Side-chain swaps in a minibinder against a bacterial globin

The surface that the binder covers is a mostly helical face of a bacterial globin, where aromatic and aliphatic side chains lie among acidic ones, with loops at the margins. The binder has 93 residues and meets this face with its second and third helices. All structures and outcomes here come from computational prediction, and none is a laboratory measurement.

Target sequence: MKERSDAALMEATLAAVAETGIDIRHTLFERFFSAYPERHPAFLNLDAASRRMTDETLQILFGLATDEGWVWPLVAELVATHRNYGMLPTDEYDAFIDLAIDELGRAAGRAWTGAHAAAWRRQGEILKAMIRRALAEWESAMPGGRAATPA

Starting binder sequence: SREELRRLFEKLIDEIEALIRIAEAEGDDKSRFFARRLRRRRGNLKMLLNELYDDDDDDDDDERIEYFYRIYKFNSKYFYELYDEFYGYLVFQ

Here is the predicted structure of the unmutated complex.
């Protein structure tokens, strides 16, 4: 018997959460804004943004677990997009990722074991590192310049 | 020049639109995810192109033009990488 892969454990989590019908984005964003209240005004269409950001975070984490090649160029482009529209500091990206995993585990309930938590956390740490790499590449491409601010 | 930069942005947007159509024609969940991502990238690039147009002065600041060229190169690089990954997915699905 082989240990289940991170992808298998993470897929089981997503299936369990889907069966609950719990939408984690509401509590995720409540907790995020509790930690970073100054970010609330930056979200003009919170319903659409919260659905998009939650979905993207989960899909990126699962894509990392399945070693999908599209993840890196998507994260690099996402960082560039956020620099144009109000970039979060890396600690806020880290916090959002951690909160998303926390809320996913809460929603999964009994299906969430130490092995599941470890799988999601490993991929979460990889994503955090990937965001830092993307930021470094953006800064290297734009030396001395600020991210564009609309005039 | 500003006009050359406009052409580069417009060409990239057109290529993104073409890939969106391919992804929408496939219609499966993964292709729809790529299409949504590409539509967001297209929207961002269109906003940047409008920013370039909205400068009422015809004065081309070299620093500003270089900044937009760097944005173009960064976006073009990662669009091409995503393009290759998507076509790989279509071939091996």
């Amino acid at each position: 018997m082989k240990e289940r892969s991170d992808a298998a454990l993470m897929e089981a989590t997503l299936a369990a959460v889907a069966e609950t019908g719990i939408d984690i984005r509401h509590t995720l964003f409540e907790r995020f804004f509790s930690a970073y209240p100054e970010r609330h005004p930056a979200f003009l269409n919170l319903d659409a943004a919260s659905r998009r950001m939650t979905d993207e975070t989960l899909q990126i984490l699962f894509g990392l677990a399945t070693d999908e090649g599209w993840v890196w160029p998507l994260v690099a482009e996402l960082v560039a997009t956020h620099r144009n529209y109000g970039m979060l500091p890396t600690d806020e990206y880290d916090a959002f990722i951690d909160l998303a995993i926390d809320e996913l585990g809460r929603a999964a309930g009994r299906a969430w074991t130490g092995a599941h938590a470890a799988a999601w956390r490993r991929q979460g740490e990889i994503l955090k590192a990937m965001i830092r790499r993307a930021l470094a590449e953006w800064e290297s491409a734009m030396p001395g310049g600020r991210a564009a601010t609309p005039a | 020049s500003r006009e050359e930069l406009r052409r580069l942005f417009e060409k990239l947007i057109d290529e993104i639109e073409a890939l969106i159509r391919i992804a929408e024609a496939e219609g499966d969940d993964k292709s729809r995810f790529f299409a949504r991502r590409l539509r967001r990238r297209r929207g961002n690039l269109k906003m940047l192109l409008n920013e370039l147009y909205d400068d009422d002065d015809d004065d081309d600041d070299d620093e500003r033009i270089e900044y937009f060229y760097r944005i173009y190169k960064f976006n073009s690089k990662y669009f091409y990488e995503l393009y290759d990954e998507f076509y790989g997915y279509l071939v091996f699905q």

Each candidate carries one swap in the binder and is compared with the best design so far.

(1) Here Arg41→His sharply lowers predicted binding. In the starting design, Arg41 on helix 2 lies against the target's Glu77 and forms a salt bridge with it. Histidine is shorter, more rigid and mostly uncharged, and may fit this spot poorly. No reliable bound arrangement emerges, so its contacts are unknown, and Arg41 stays.

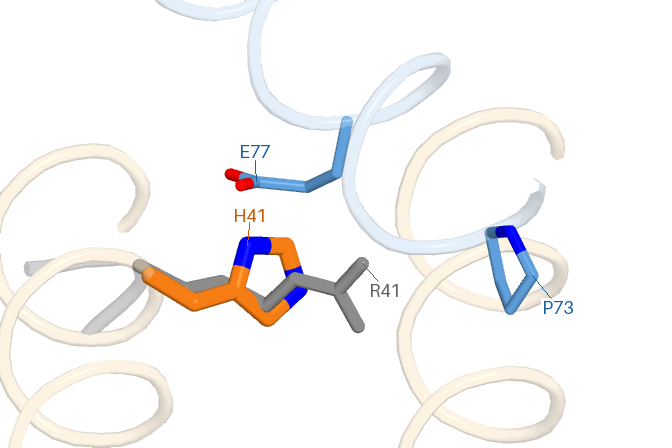
Arg41→His laid onto the earlier pose near the target's Pro73 and Glu77, with the old side chain gray, the new one orange and target residues blue. These views use one predicted model apiece and draw its polar contacts as dashes; some don't hold up in repeat predictions, and the text doesn't count them.

(2) If Phe74→Arg is introduced, the predicted result is a large impairment. The binder's Phe74, on helix 3, rests against the target's Ala76, Ala80, Glu137 and Trp138. The variant cannot be placed with confidence, probably because a flexible, charged side chain is a poor substitute for a ring on this largely nonpolar patch. The swap is dropped.

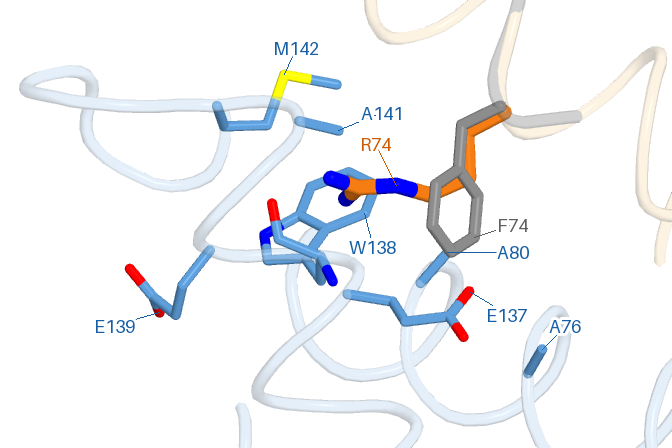
Phe74→Arg laid onto the earlier pose, with the target's Ala76, Ala80, Glu137 and Trp138.

(3) Applied to the best design so far, Arg41→Gln strongly favors predicted binding. Glutamine gives up the salt bridge to the target's Glu77 but still packs against that residue. Loss of charge alone therefore cannot explain the histidine result. A flexible, neutral amide may fit better than either arginine or a ring, although the contacts do not account for so large a gain. Gln41 is carried forward.

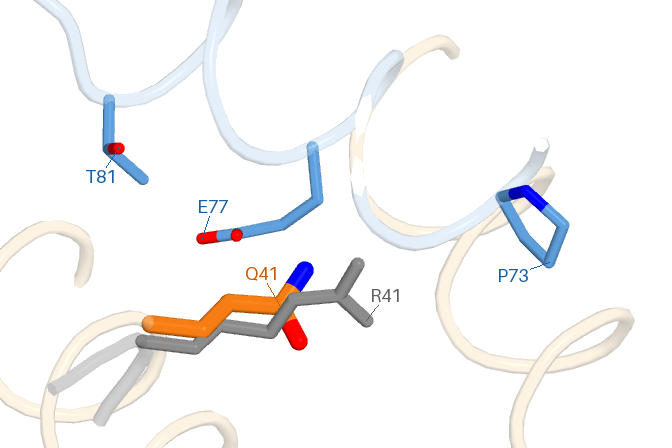
Arg41→Gln with the target's Pro73, Glu77 and Thr81.

(4) In the Tyr67→Trp variant, predicted recognition of the target is much poorer. Tyr67, on helix 3, touches Met142 and Gly145 near the target's C-terminus. The larger indole may be hard to accommodate there, but the modelled complex is too uncertain to show this. Tyr67 is retained.

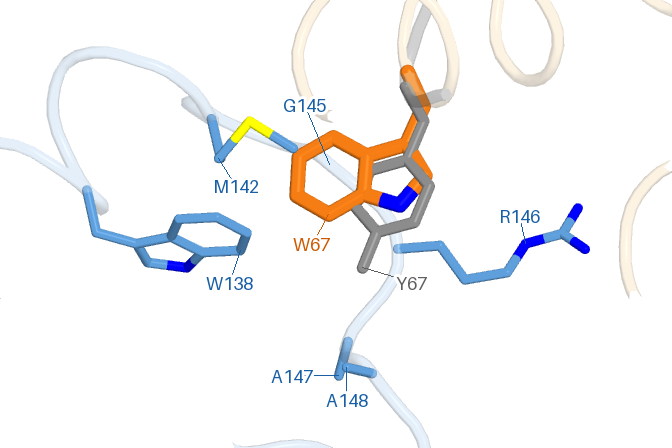
Tyr67→Trp laid onto the earlier pose, near the target's Trp138, Met142 and Gly145.

(5) If Asn44→His is tested, it is expected to come out behind the best design so far. Asn44, on helix 2, packs against the target's Thr81 and hydrogen-bonds to its Asn84. Histidine keeps only the packing, and elsewhere the binder's Phe74 loses contact with the target's Ala76. The two losses together may explain the decline, and the swap is not kept.

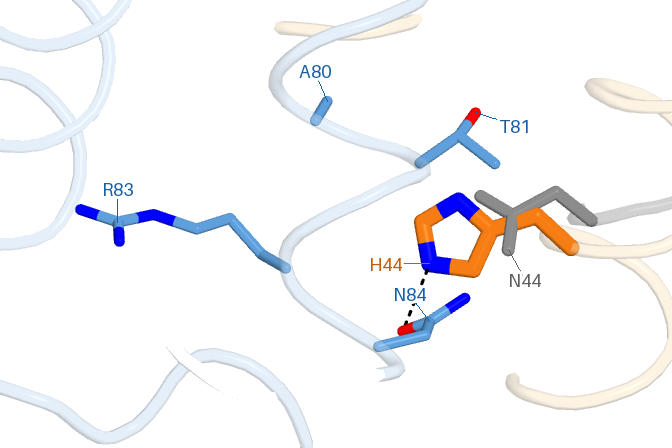
Asn44→His with the target's Ala80, Thr81, Arg83 and Asn84.

(6) The modelled interaction of the Tyr78→Phe variant loses strength against the best design so far. Both rings pack from helix 3 onto the target's Trp72, Pro73 and Ala76, but only tyrosine hydrogen-bonds to its Glu137. Since the swap removes just the hydroxyl, that bond is the likely source of the difference. Tyr78 stays.

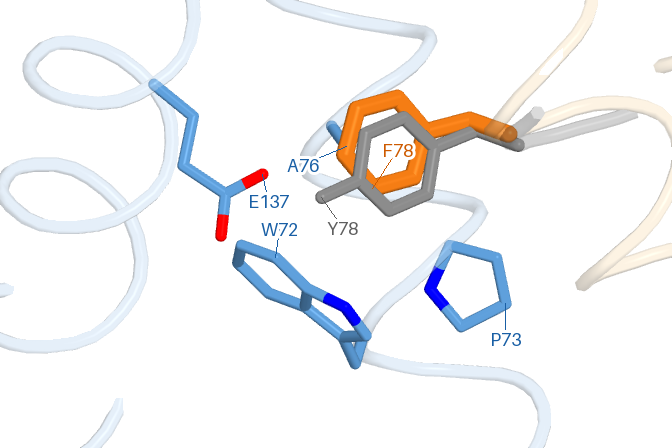
Tyr78→Phe with the target's Trp72, Pro73, Ala76 and Glu137.

(7) Here Phe74→Pro greatly lowers predicted binding. It removes the ring that covers the target's Ala76, Ala80, Glu137 and Trp138, and no dependable complex is obtained. Proline also lacks a backbone NH and may distort helix 3. Together with the arginine result, this suggests a need for a large nonpolar side chain, and Phe74 remains.

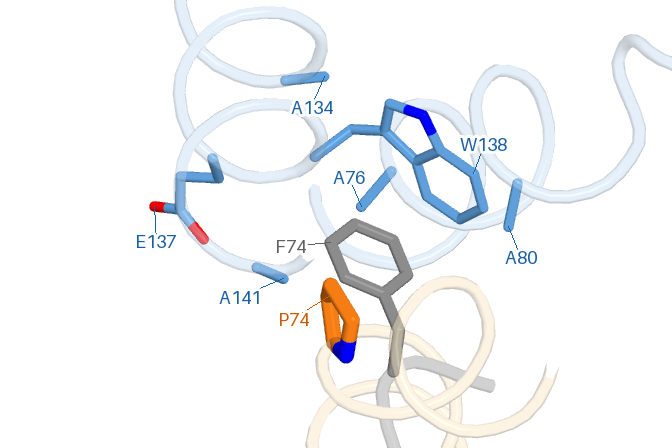
Phe74→Pro laid onto the earlier pose, with the target's Ala76, Ala80, Glu137 and Trp138.

(8) If Phe33→His is introduced, the computed verdict for binding is severe impairment. Phe33, on helix 2, sits against the target's Glu56, Gln59, Trp70 and Leu74. The variant's placement is unresolved, but a smaller, more polar ring would plausibly cover the tryptophan and leucine less well. The swap is set aside.

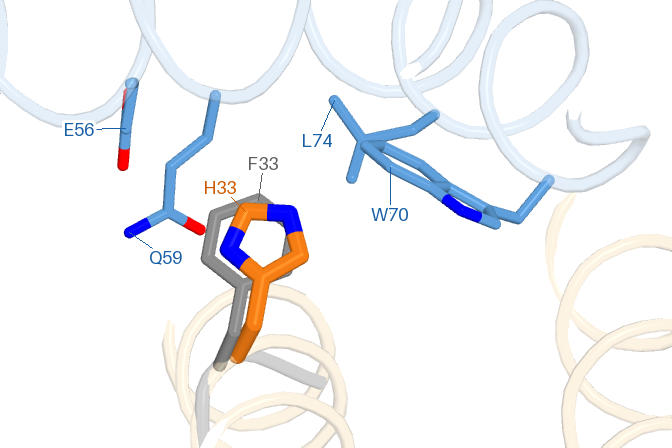
Phe33→His laid onto the earlier pose, with the target's Glu56, Gln59, Trp70 and Leu74.

(9) Applied to the best design so far, Glu51→Leu strongly disfavors predicted binding. In that design, Glu51 on helix 2 forms a salt bridge with the target's Arg83. Leucine cannot pair with the charge, which may be why the variant has no trustworthy bound position. Glu51 is kept.

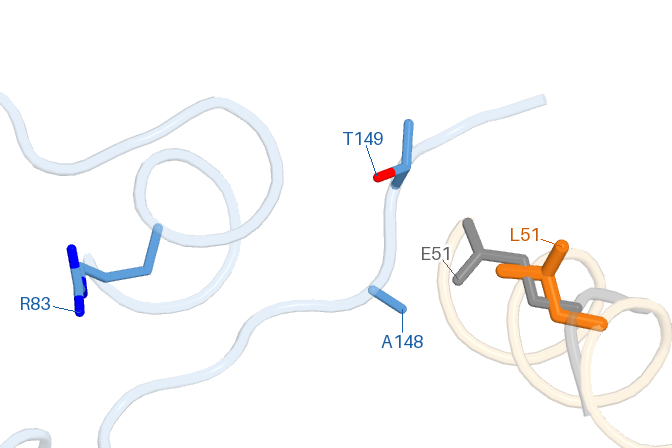
Glu51→Leu with the target's Arg83, Ala148 and Thr149.

(10) In the Phe34→Met variant, predicted recognition of the target is essentially intact. Methionine packs from helix 2 onto the target's Trp70 as phenylalanine does, suggesting that nonpolar bulk is enough here. The hydrogen bond from the binder's Asn44 to the target's Asn84 disappears with no evident cost, so that bond alone is unlikely to explain candidate 5. With no gain, Phe34 stays.

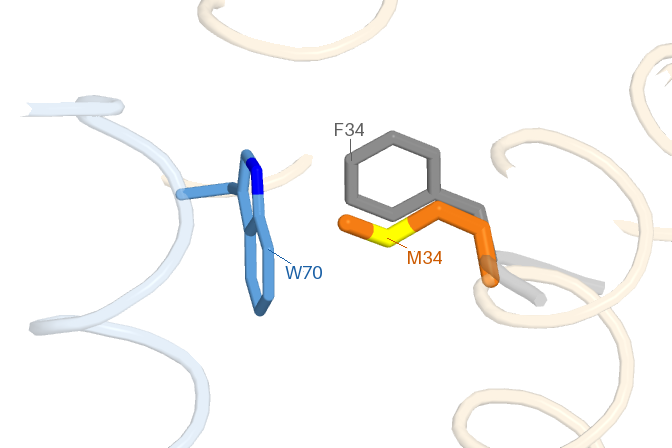
Phe34→Met with the target's Trp70.

(11) If Glu51→Ser is tested, it is predicted to fall behind the best design so far. Serine loses the salt bridge to the target's Arg83 and makes no consistent contact in its place. Both swaps at this position remove the acid and both do worse, which points to the charge pair. The contacts do not show why serine costs less than leucine. The swap is not adopted.

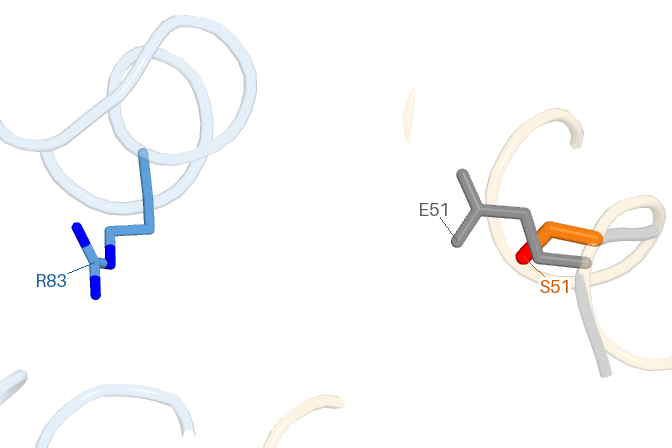
Glu51→Ser with the target's Arg83.

(12) The modelled interaction of the Phe34→Ser variant is far weaker than that of the best design so far. Phenylalanine and methionine both reach the target's Trp70, whereas serine yields no well-defined complex. A small polar side chain probably leaves too much of the indole uncovered. Phe34 is again retained.

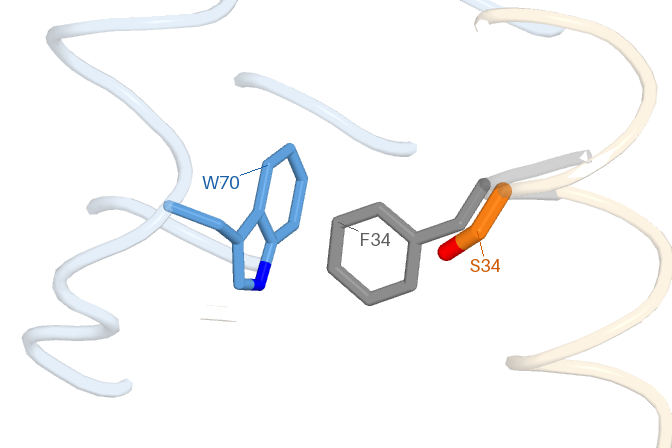
Phe34→Ser laid onto the earlier pose, beside the target's Trp70.

(13) Here Phe33→Met steeply lowers predicted binding. The phenyl ring's contacts with the target's Glu56, Gln59, Trp70 and Leu74 give way to an uncertain arrangement. Histidine offers a ring and methionine offers nonpolar character, yet neither suffices, so this position appears to need both. Phe33 stays.

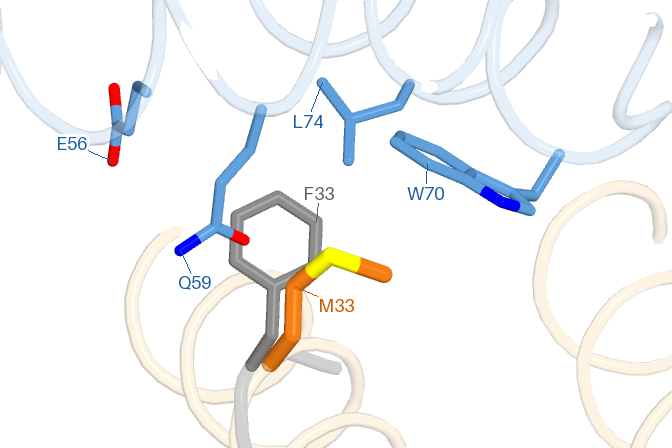
Phe33→Met laid onto the earlier pose, with the target's Glu56, Gln59, Trp70 and Leu74.

(14) If Arg37→His is introduced, the predicted result is an improvement. Arg37, on helix 2, packs against the target's Glu56 and Leu74 and forms salt bridges with its Glu56 and Glu77. Histidine gives up both bridges, but packs against the target's Leu74, Glu77 and Leu78 and hydrogen-bonds to Glu77. The binder's Gln41 also gains a hydrogen bond to that glutamate. A compact polar ring seems to suit a spot where leucines adjoin an acid, and His37 is carried forward with Gln41.

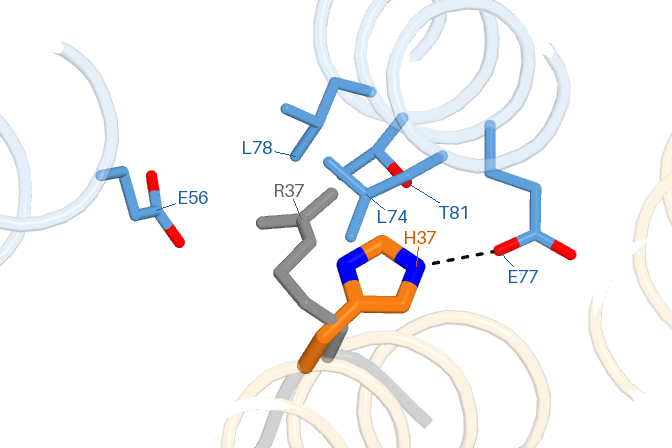
Arg37→His with the target's Glu56, Leu74, Glu77 and Leu78.

(15) Applied to the best design so far, Glu85→Tyr is roughly neutral for predicted binding. The binder's Glu85, on helix 3, touches the target's Gly69 and Trp70. Tyrosine keeps these contacts and adds a hydrogen bond to the target's Glu68. That bond may be worth little at the edge of the site, where water can compete. Glu85 remains.

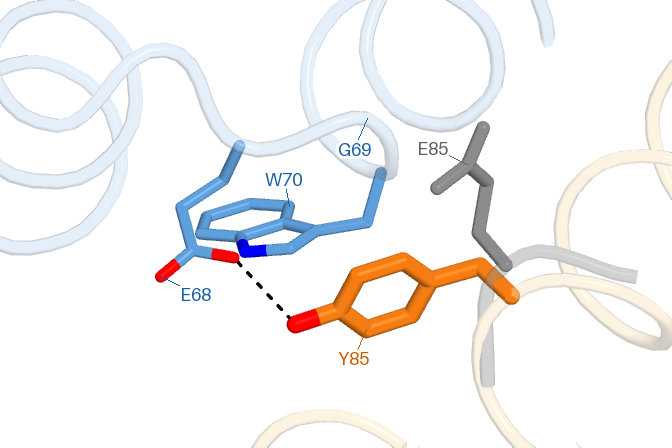
Glu85→Tyr with the target's Glu68, Gly69 and Trp70.

(16) In the Tyr67→Trp variant, now built on the His37 design, predicted recognition is poorer. Tyrosine here touches only the target's Met142, while tryptophan also reaches its Gly145. However, the binder loses two hydrogen bonds, from Gln41 to the target's Glu77 and from Arg70 to the backbone of the target's Ala141. The larger ring may shift the binder slightly, which would also fit the steeper decline in candidate 4. Tyr67 stays.

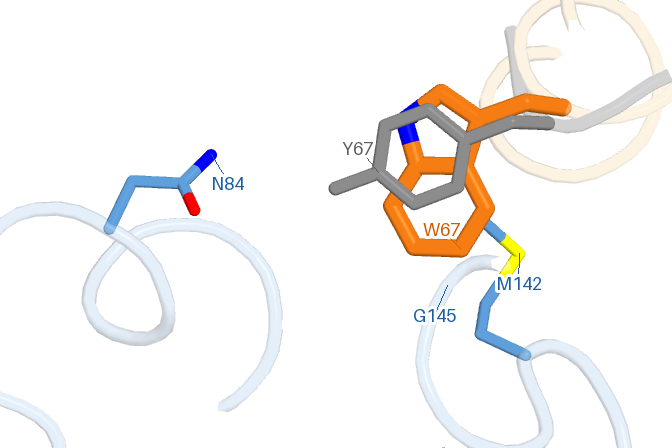
Tyr67→Trp with the target's Asn84, Met142 and Gly145.

(17) If Asn44→His is tested on the His37 design, it is expected to come out about level with it. Asn44 now only packs against the target's Thr81, and histidine does the same, while the binder's Phe74 gains contact with the target's Ala141. Unlike in candidate 5, no contact is lost, so the cost of this swap seems to depend on the surrounding interface. Asn44 is kept.

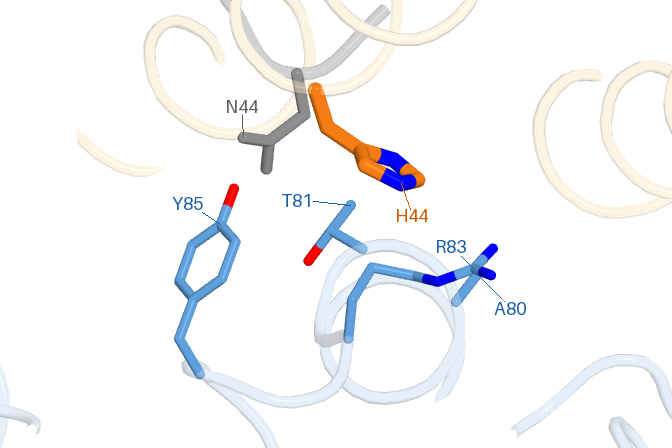
Asn44→His with the target's Ala80, Thr81, Arg83 and Tyr85.

The best design overall is candidate 14, which carries Arg37→His + Arg41→Gln. Its interface is modelled with confidence, and its predicted binding is far better than that of the starting design.

Final binder sequence: SREELRRLFEKLIDEIEALIRIAEAEGDDKSRFFARHLRRQRGNLKMLLNELYDDDDDDDDDERIEYFYRIYKFNSKYFYELYDEFYGYLVFQ

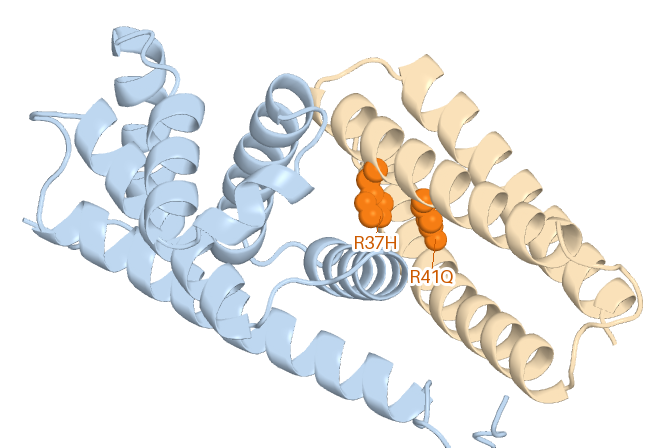
The whole final complex, with the target pale blue, the binder pale orange and the side chains of Arg37→His + Arg41→Gln as orange spheres.

The predictions favor a binder anchored by nonpolar side chains: phenylalanine at 33 against the target's Trp70 and Leu74, phenylalanine or methionine at 34 on the same tryptophan, and phenylalanine at 74 over the target's Ala76, Ala80 and Trp138. Tyrosine at 78 adds both packing and a hydrogen bond to the target's Glu137. Around the target's Glu77, they favor histidine at 37 and glutamine at 41 over the original arginines, even at the cost of salt bridges. Glutamate is preferred at 51, although its bridge to the target's Arg83 is absent from the final model. Binder position 85 tolerates tyrosine, and position 44 tolerates histidine only once His37 is present.

The same predictions argue against histidine or methionine at binder position 33, serine at 34, histidine at 41, leucine or serine at 51, tryptophan at 67, arginine or proline at 74, and removal of the hydroxyl at 78.